# Side-chain swaps in a minibinder against a flavin reductase family protein

The target was a flavin reductase family protein from Actinomycetes, possibly a single domain of it.

Target sequence: MAIRQPGTVAAPAEVREVLPVDSADPVTTLGFRTLMSGFPSGVAVVCAVDQQQRPHGMTCTSLCSVTVDPPTLLVSLQVASGTLHALRERGSFTLNLLHAQGQGTAELFASRDPDRFGRATWQPSPVVGAPWLTEAAFALAECRVSQLVPVGDHTLVIGAVVNIQQRPDTPLLYGLRQFASWPGHAG

Starting binder, 89 residues: GEKNIEGYGEDPLDAMEFMRAAARDMAAGRSSLPVAEQVQIVREFKTALARQVRRGLDTEEKRALARELRRELTELLPELEAEDRRQRQ

Predicted complex (target, then binder):
């Protein structure tokens, strides 16, 4: 099917170079999700407060480090989310990195449970005042929003990290559509 | 992620209900964001809704909500744009 090699020759002078709008098969949603499931990640809960001081949070695996100086990260959030709306209003958010026993919290903040913050152990973070999940998180980053970049139905949230709280622990992992722990640790 | 870690927020009904609630807050003057940012958010909502529709909506409930939301966003956007122009002089 895909008889062509990556990094190929000249698209296609004689074979396909003259088919400028045609691609053989579009990438399917299932195919893309399968690809990404093979790239394991840690698990975070992104949190913010809105202008009425109501807490918002959602589970996220789309975290990446951007640059060290200044310390900058990004997360990708669905445009139709209360958490994105709140962090846009306040200009700040927290990133809660979950430890290996935090699967229940990851599932809670991936759900529509309206009492998520009543079921979680949390307090306002010391600098930006957004939720810090003190029981489930082994590391906290407090961020100010430096840029919001719309990409289709998601927004990349670029955050400048202004404070960190962390302790030694084993991180919660997610990959192959399942939760896991770091091998060889008593996580 | 929703429904699983990777799929949260991809449920069209949940996404559309959120957009409708947020749009109605903006229309009622309950948003604290600068109006230029509200304009941008409504444009993003229109893009996200169009994507939901192109991927296919499998129930009449979803299709009816999509039609209603498209109308509301289409009516709201020019009002916000006019207000934005007034504030910028």
């Amino acid at each position: 099917m895909a008889i062509r090699q990556p990094g190929t020759v000249a698209a296609p002078a004689e074979v396909r170079e003259v088919l400028p709008v045609d691609s053989a098969d579009p990438v399917t949603t299932l195919g893309f999700r399968t690809l990404m499931s093979g790239f394991p990640s840690g698990v975070a809960v992104v949190c913010a407060v809105d202008q009425q001081q109501r807490p918002h949070g959602m589970t996220c695996t789309s975290l990446c480090s951007v640059t060290v100086d200044p310390p900058t990260l990004l997360v990708s959030l669905q445009v139709a989310s209360g958490t994105l709306h709140a962090l846009r209003e306040r200009g700040s958010f927290t990133l809660n990195l979950l430890h290996a026993q935090g699967q229940g919290t990851a599932e809670l903040f991936a759900s529509r449970d309206p009492d998520r913050f009543g079921r979680a152990t949390w307090q306002p973070s010391p600098v930006v005042g957004a939720p810090w999940l003190t029981e489930a998180a082994f590391a906290l980053a407090e961020c100010r929003v430096s840029q919001l970049v719309p990409v289709g139905d998601h927004t990349l949230v670029i955050g400048a990290v202004v404070n960190i709280q962390q302790r030694p622990d084993t991180p919660l992992l997610y990959g192959l559509r399942q939760f896991a722990s770091w091998p060889g640790h008593a996580g | 992620g929703e429904k699983n870690i990777e799929g949260y927020g991809e449920d069209p009904l949940d996404a559309m209900e959120f957009m409708r609630a947020a749009a109605r807050d903006m229309a009622a003057g309950r948003s604290s964001l600068p109006v230029a940012e509200q304009v941008q958010i409504v444009r993003e909502f229109k893009t996200a809704l169009a994507r939901q529709v192109r991927r296919g909506l499998d129930t009449e409930e979803k299709r009816a909500l999509a039609r209603e939301l498209r109308r509301e966003l289409t009516e709201l956007l020019p009002e916000l744009e006019a207000e934005d122009r007034r504030q910028r002089q």

The site included a target helix carrying H85, R88 and E89, loops around V79 and D153, and strand residues T59, Y174 and F179. The binder's second helix lay across H85, R88 and both loops, while I5 in its N-terminal loop reached the strands.

All structures and effects on binding described here were computed, not measured. Each variant was made from the best design so far, called the working design. Swapped residues always belong to the binder.

1. The A48→Q variant's predicted affinity for the target decreased. Alanine, in the second helix, had rested against target D153. Glutamine is longer and may have been hard to accommodate, but the model gave no reliable pose to confirm this.

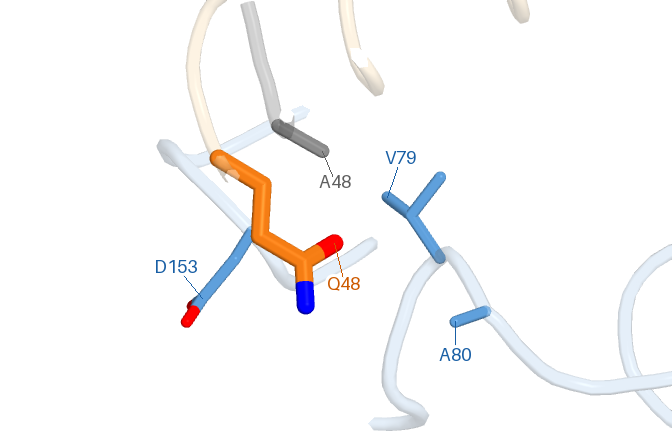
Binder swap A48→Q, with the old side chain in gray, the new one in orange, and target V79, A80 and D153 in blue. In every panel, a dashed line is a polar contact in that particular model; only those that persist from model to model count as bonds in the text.

2. Versus the working design, F45→L was predicted to bind worse. This second-helix phenylalanine had leaned on target V79. The variant could not be placed with confidence, so it is only an inference that the smaller leucine covered that hydrophobic spot less well.

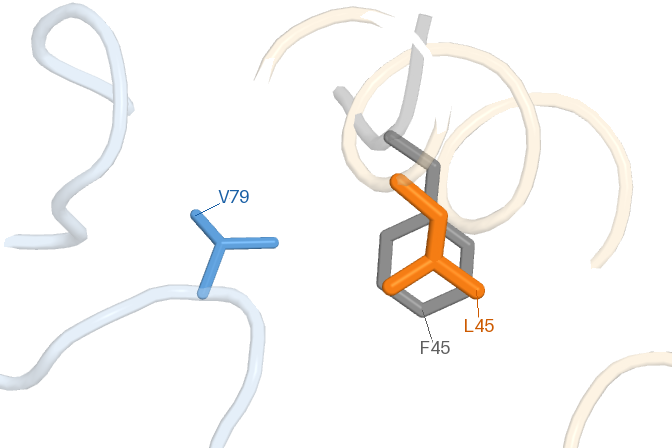
F45→L beside target V79.

3. In silico, the L33→F variant's affinity improved greatly, and it became the working design. Leucine, in the loop before the second helix, had touched target R88 and E89. Phenylalanine kept both and reached H85 too, while binder R51 gained contact with target G152. The broad ring probably covered the target helix more fully.

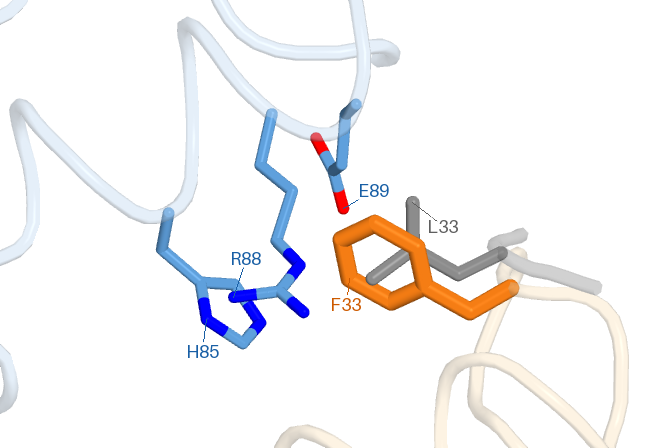
L33→F with target H85, R88 and E89.

4. For E44→H, the computed consequence was a large loss in binding. This second-helix glutamate had formed a salt bridge with target R88 and lain against V79 and P150. No dependable pose emerged, but histidine lacks the negative charge, a likely cause.

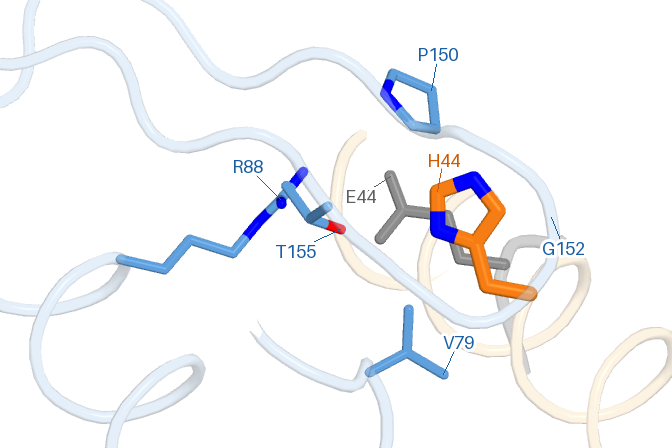
E44→H among target V79, R88 and P150.

5. With E10→H and I41→E together, predicted affinity fell sharply. In the working design, loop residue E10 touched target Q78, and second-helix I41 sat against target H85 and R88. Putting a charge in place of that hydrophobic contact may have been costly, but the pose was uncertain and neither swap was tested alone.

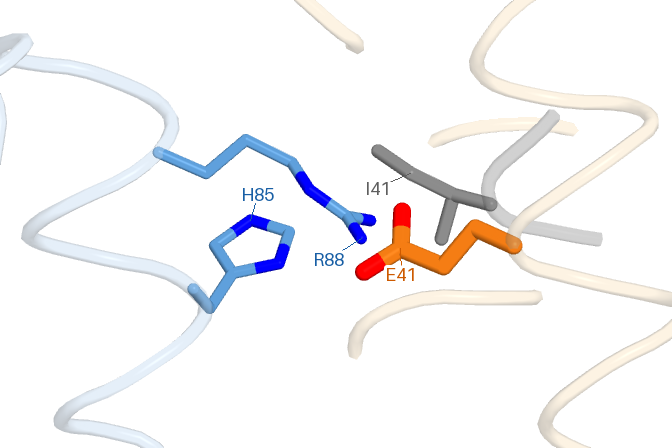
I41→E beside target H85 and R88.

6. Compared with the working design, E37→K was expected to bind far worse. Glutamate, in the second helix, had made a salt bridge with target R88. Lysine still touched that arginine, but presumably turned an attraction into a repulsion.

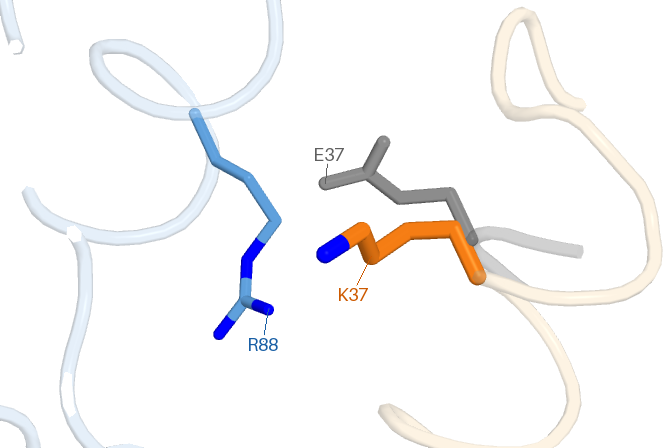
E37→K next to target R88.

7. The E10→Q variant's modelled affinity improved, and the swap was carried forward. Glutamine kept the loop's contact with target Q78 and added a hydrogen bond to the backbone of target A80. An amide can donate a hydrogen bond where a carboxylate cannot, which may explain the gain.

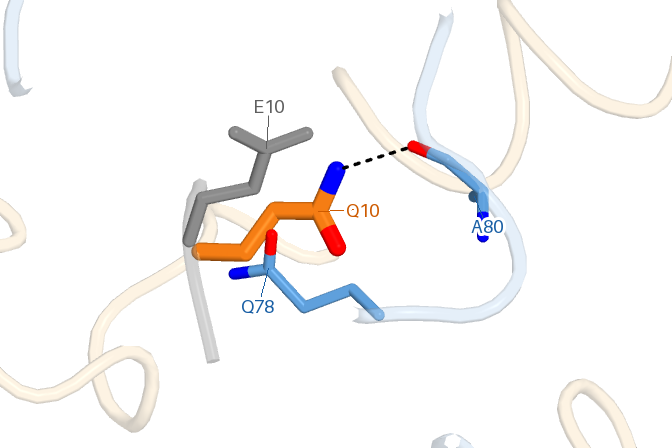
E10→Q with target Q78 and A80.

8. G7→N made essentially no difference to predicted binding. This loop glycine had hydrogen-bonded through its backbone to target Q78 and H154. Asparagine kept the H154 bond, touched and bonded to Q78, and bonded to the backbone of target S76. Binder E2 and K3 also gained contacts with target R177, and K3 with Y174. The added contacts did not explain the level result, and glycine stayed.

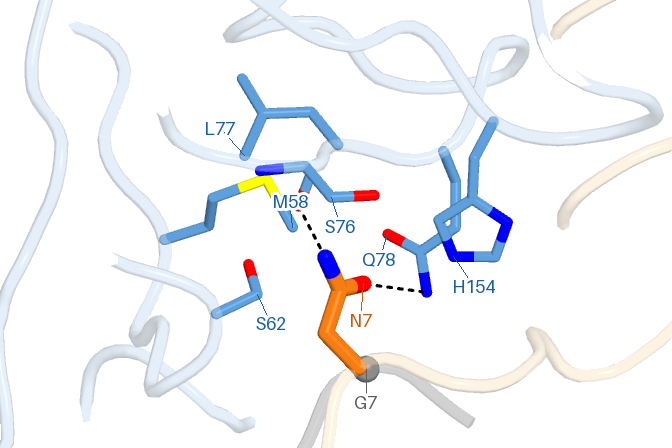
G7→N among target S76, Q78 and H154.

9. With F45→H and R55→P, computed affinity decreased steeply. F45 had contacted target V79 and H85, and R55, further along the second helix, had formed a salt bridge with target D153. Histidine is more polar than phenylalanine, and proline is uncharged and disrupts helices. Either could have mattered, and no trustworthy pose was available.

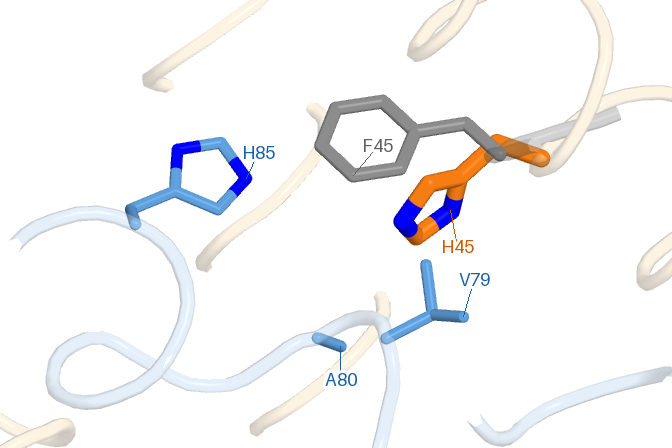
F45→H laid onto the earlier design's pose, with target V79, A80 and H85.

10. Versus the working design, N4→M with I41→W was predicted to bind far worse. Loop residue N4 had shared a backbone-to-backbone hydrogen bond with target A110, which methionine could in principle also make. Tryptophan may have crowded isoleucine's place against target H85 and R88, but the swaps came together and the placement was unresolved.

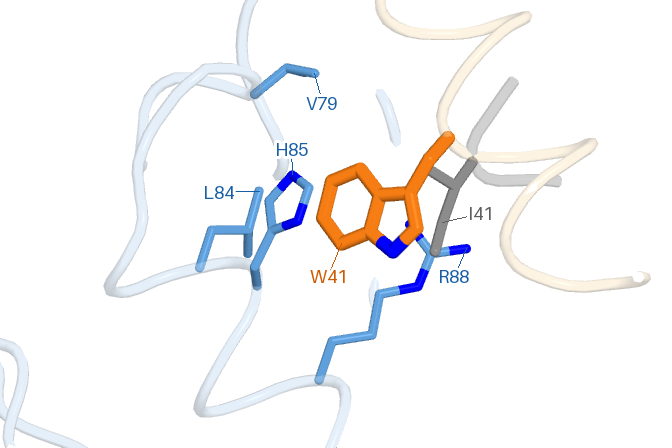
I41→W near target V79, L84, H85 and R88.

11. In silico, the A48→H variant's affinity declined. Histidine touched target D153 as alanine had, and binder S32 gained contact with target Q51. The contacts offered no clear reason, though a second larger residue faring worse here suggested limited room.

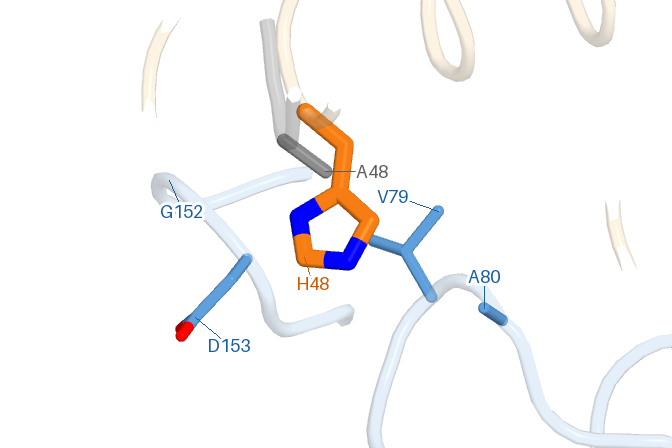
A48→H with target V79, G152 and D153.

12. For I41→Y with R55→Y, the modelled consequence was a loss in binding. Y41 still lay against target H85 and R88, whereas Y55 gave up the salt bridge to target D153 and found no lasting partner. That lost pairing was a plausible cause, although the bulk at position 41 may have contributed.

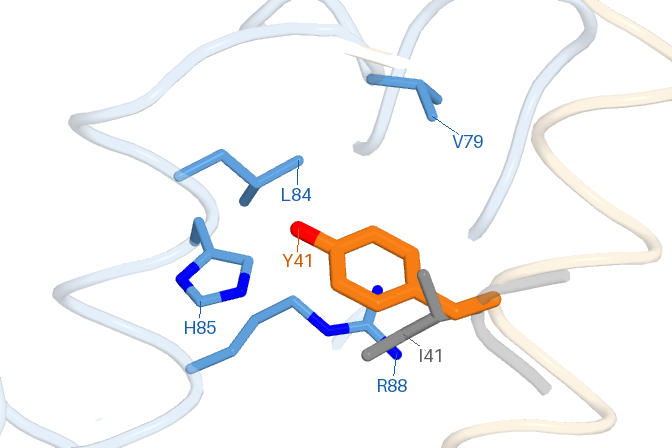
I41→Y near target V79, L84, H85 and R88.

13. With I41→V and E44→W, predicted affinity dropped greatly, and the model could not settle on a pose. Valine offers target H85 and R88 less surface than isoleucine, and tryptophan cannot replace glutamate's salt bridge to R88. The result echoed E44→H without isolating either swap.

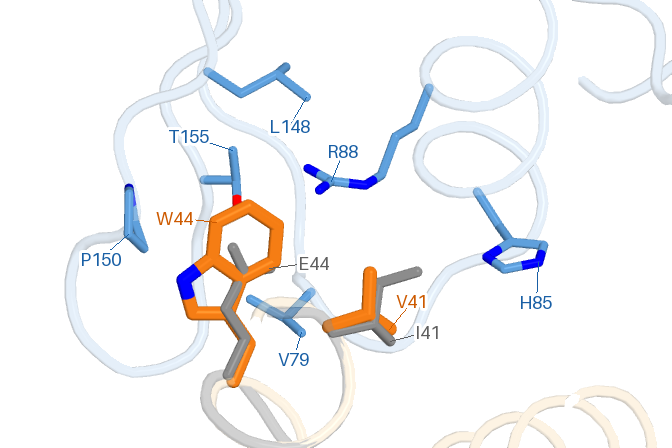
E44→W and I41→V among target V79, H85, R88 and P150.

14. Against the working design, A48→K was expected to bind far worse. Where alanine had simply touched target D153, lysine added a salt bridge to it, a hydrogen bond to Q78 and contact with V79. Binder R51 also paired with D153. These attractive-looking contacts did not explain the result; fitting in a long side chain may have cost more than they returned.

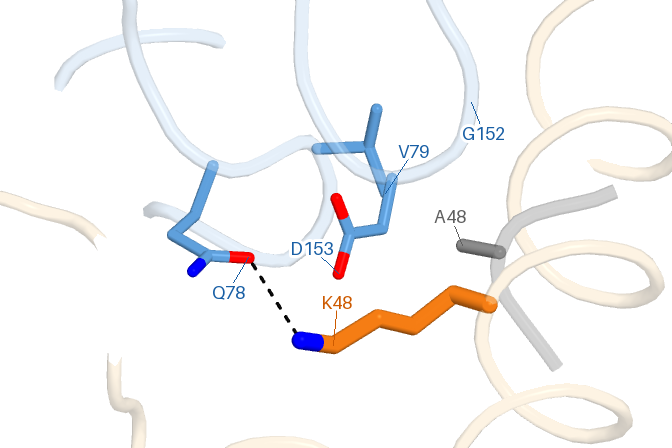
A48→K with target Q78, V79 and D153.

15. With E6→D and F45→Y, computed affinity improved, and both swaps entered the working design. In the N-terminal loop, the shorter aspartate kept the salt bridge to target R33 but lost contact with Y174. Tyrosine stayed against target V79 and hydrogen-bonded to H85, which phenylalanine had only touched. Its hydroxyl may have helped, but the credit belongs to the pair.

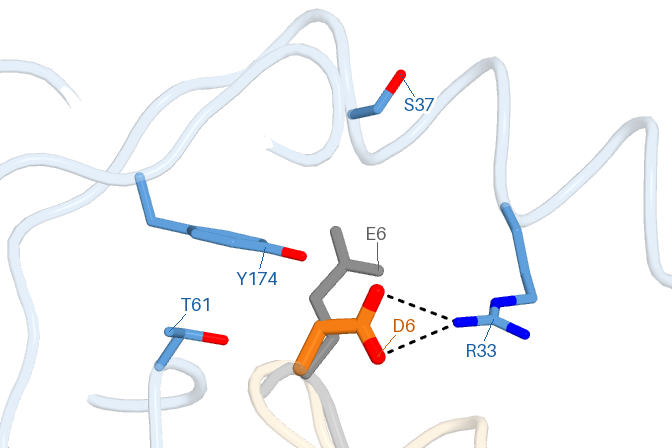
E6→D near target R33 and Y174.

16. S32→A with T47→S brought a loss in predicted binding. Loop residue S32 had hydrogen-bonded to target E89, whereas alanine, lacking a hydroxyl, only grazed E89 and Q51. In the second helix, T47 had rested on target G152, which serine scarcely reached. Binder I5 also lost contact with target T59. Trimming either side chain could have loosened the fit.

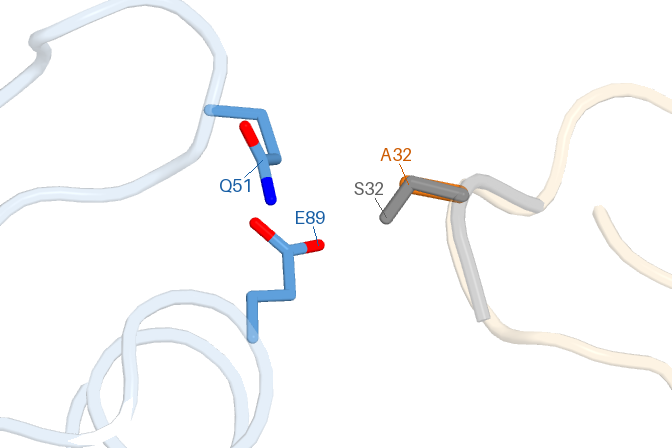
S32→A beside target Q51 and E89.

17. With Q10→V and E37→W, modelled affinity decreased sharply. Valine still touched target Q78 and tryptophan target R88, but the hydrogen bond to A80 and the salt bridge to R88 were gone, as was binder G7's bond to target H154. Binder I5, D6 and R51 gained contacts with target E107, Y174 and D153, respectively, which apparently did not compensate.

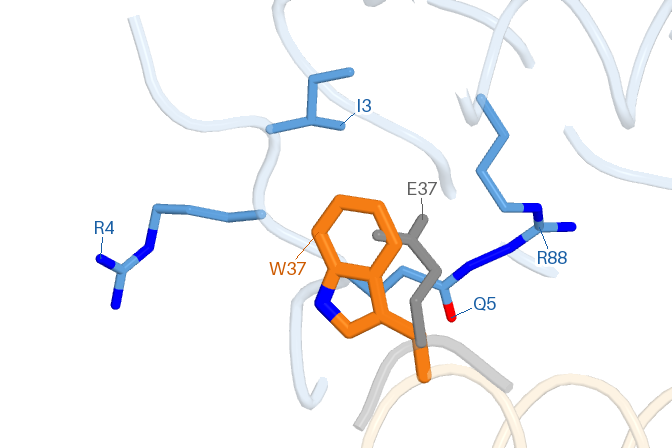
E37→W with target R88 and the target's I3, R4 and Q5.

18. Versus the working design, A48→D was predicted to bind worse. Aspartate kept alanine's contact with target D153 but brought two negative charges close together. Repulsion probably contributed, yet glutamine, histidine and lysine had also fared worse than alanine, making size the likelier common cause.

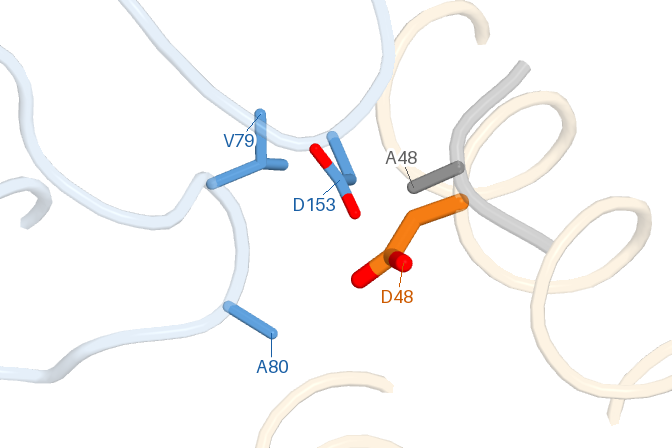
A48→D near target V79, A80 and D153.

The best design overall was variant 15, carrying E6→D, E10→Q, L33→F and F45→Y. It was predicted to bind far better than the start, with a confidently modelled interface.

Final sequence: GEKNIDGYGQDPLDAMEFMRAAARDMAAGRSSFPVAEQVQIVREYKTALARQVRRGLDTEEKRALARELRRELTELLPELEAEDRRQRQ

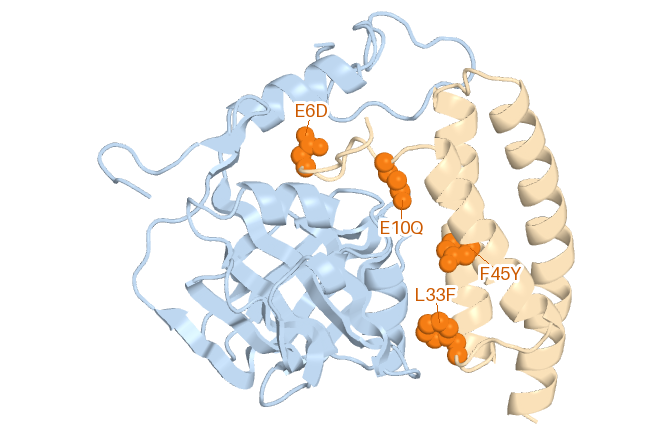
The whole final complex, with the target pale blue, the binder pale orange and side chains that differ from the start as orange spheres.

The predictions favored a binder that surrounded the target's H85–E89 stretch with both hydrophobic and acidic side chains. That meant an aromatic ring at binder position 33 and glutamates at 37 and 44 to pair with target R88. Isoleucine at 41 and serine at 32 also appeared worth keeping, though they were changed only in pairs. Position 45 favored a large ring against target V79, with tyrosine able to bond to H85, and position 10 favored glutamine's amide beside target A80.

Elsewhere in the final model, binder D6, D14 and R55 formed salt bridges with target R33, R112 and D153, respectively. Binder I5, Y8 and F18 supplied hydrophobic contact, though they, like D14, were never varied.

The predictions disfavored removing the acids facing target R88, shrinking position 45 to leucine, and replacing alanine at 48 with any of the larger residues tried, even one whose charge complemented target D153.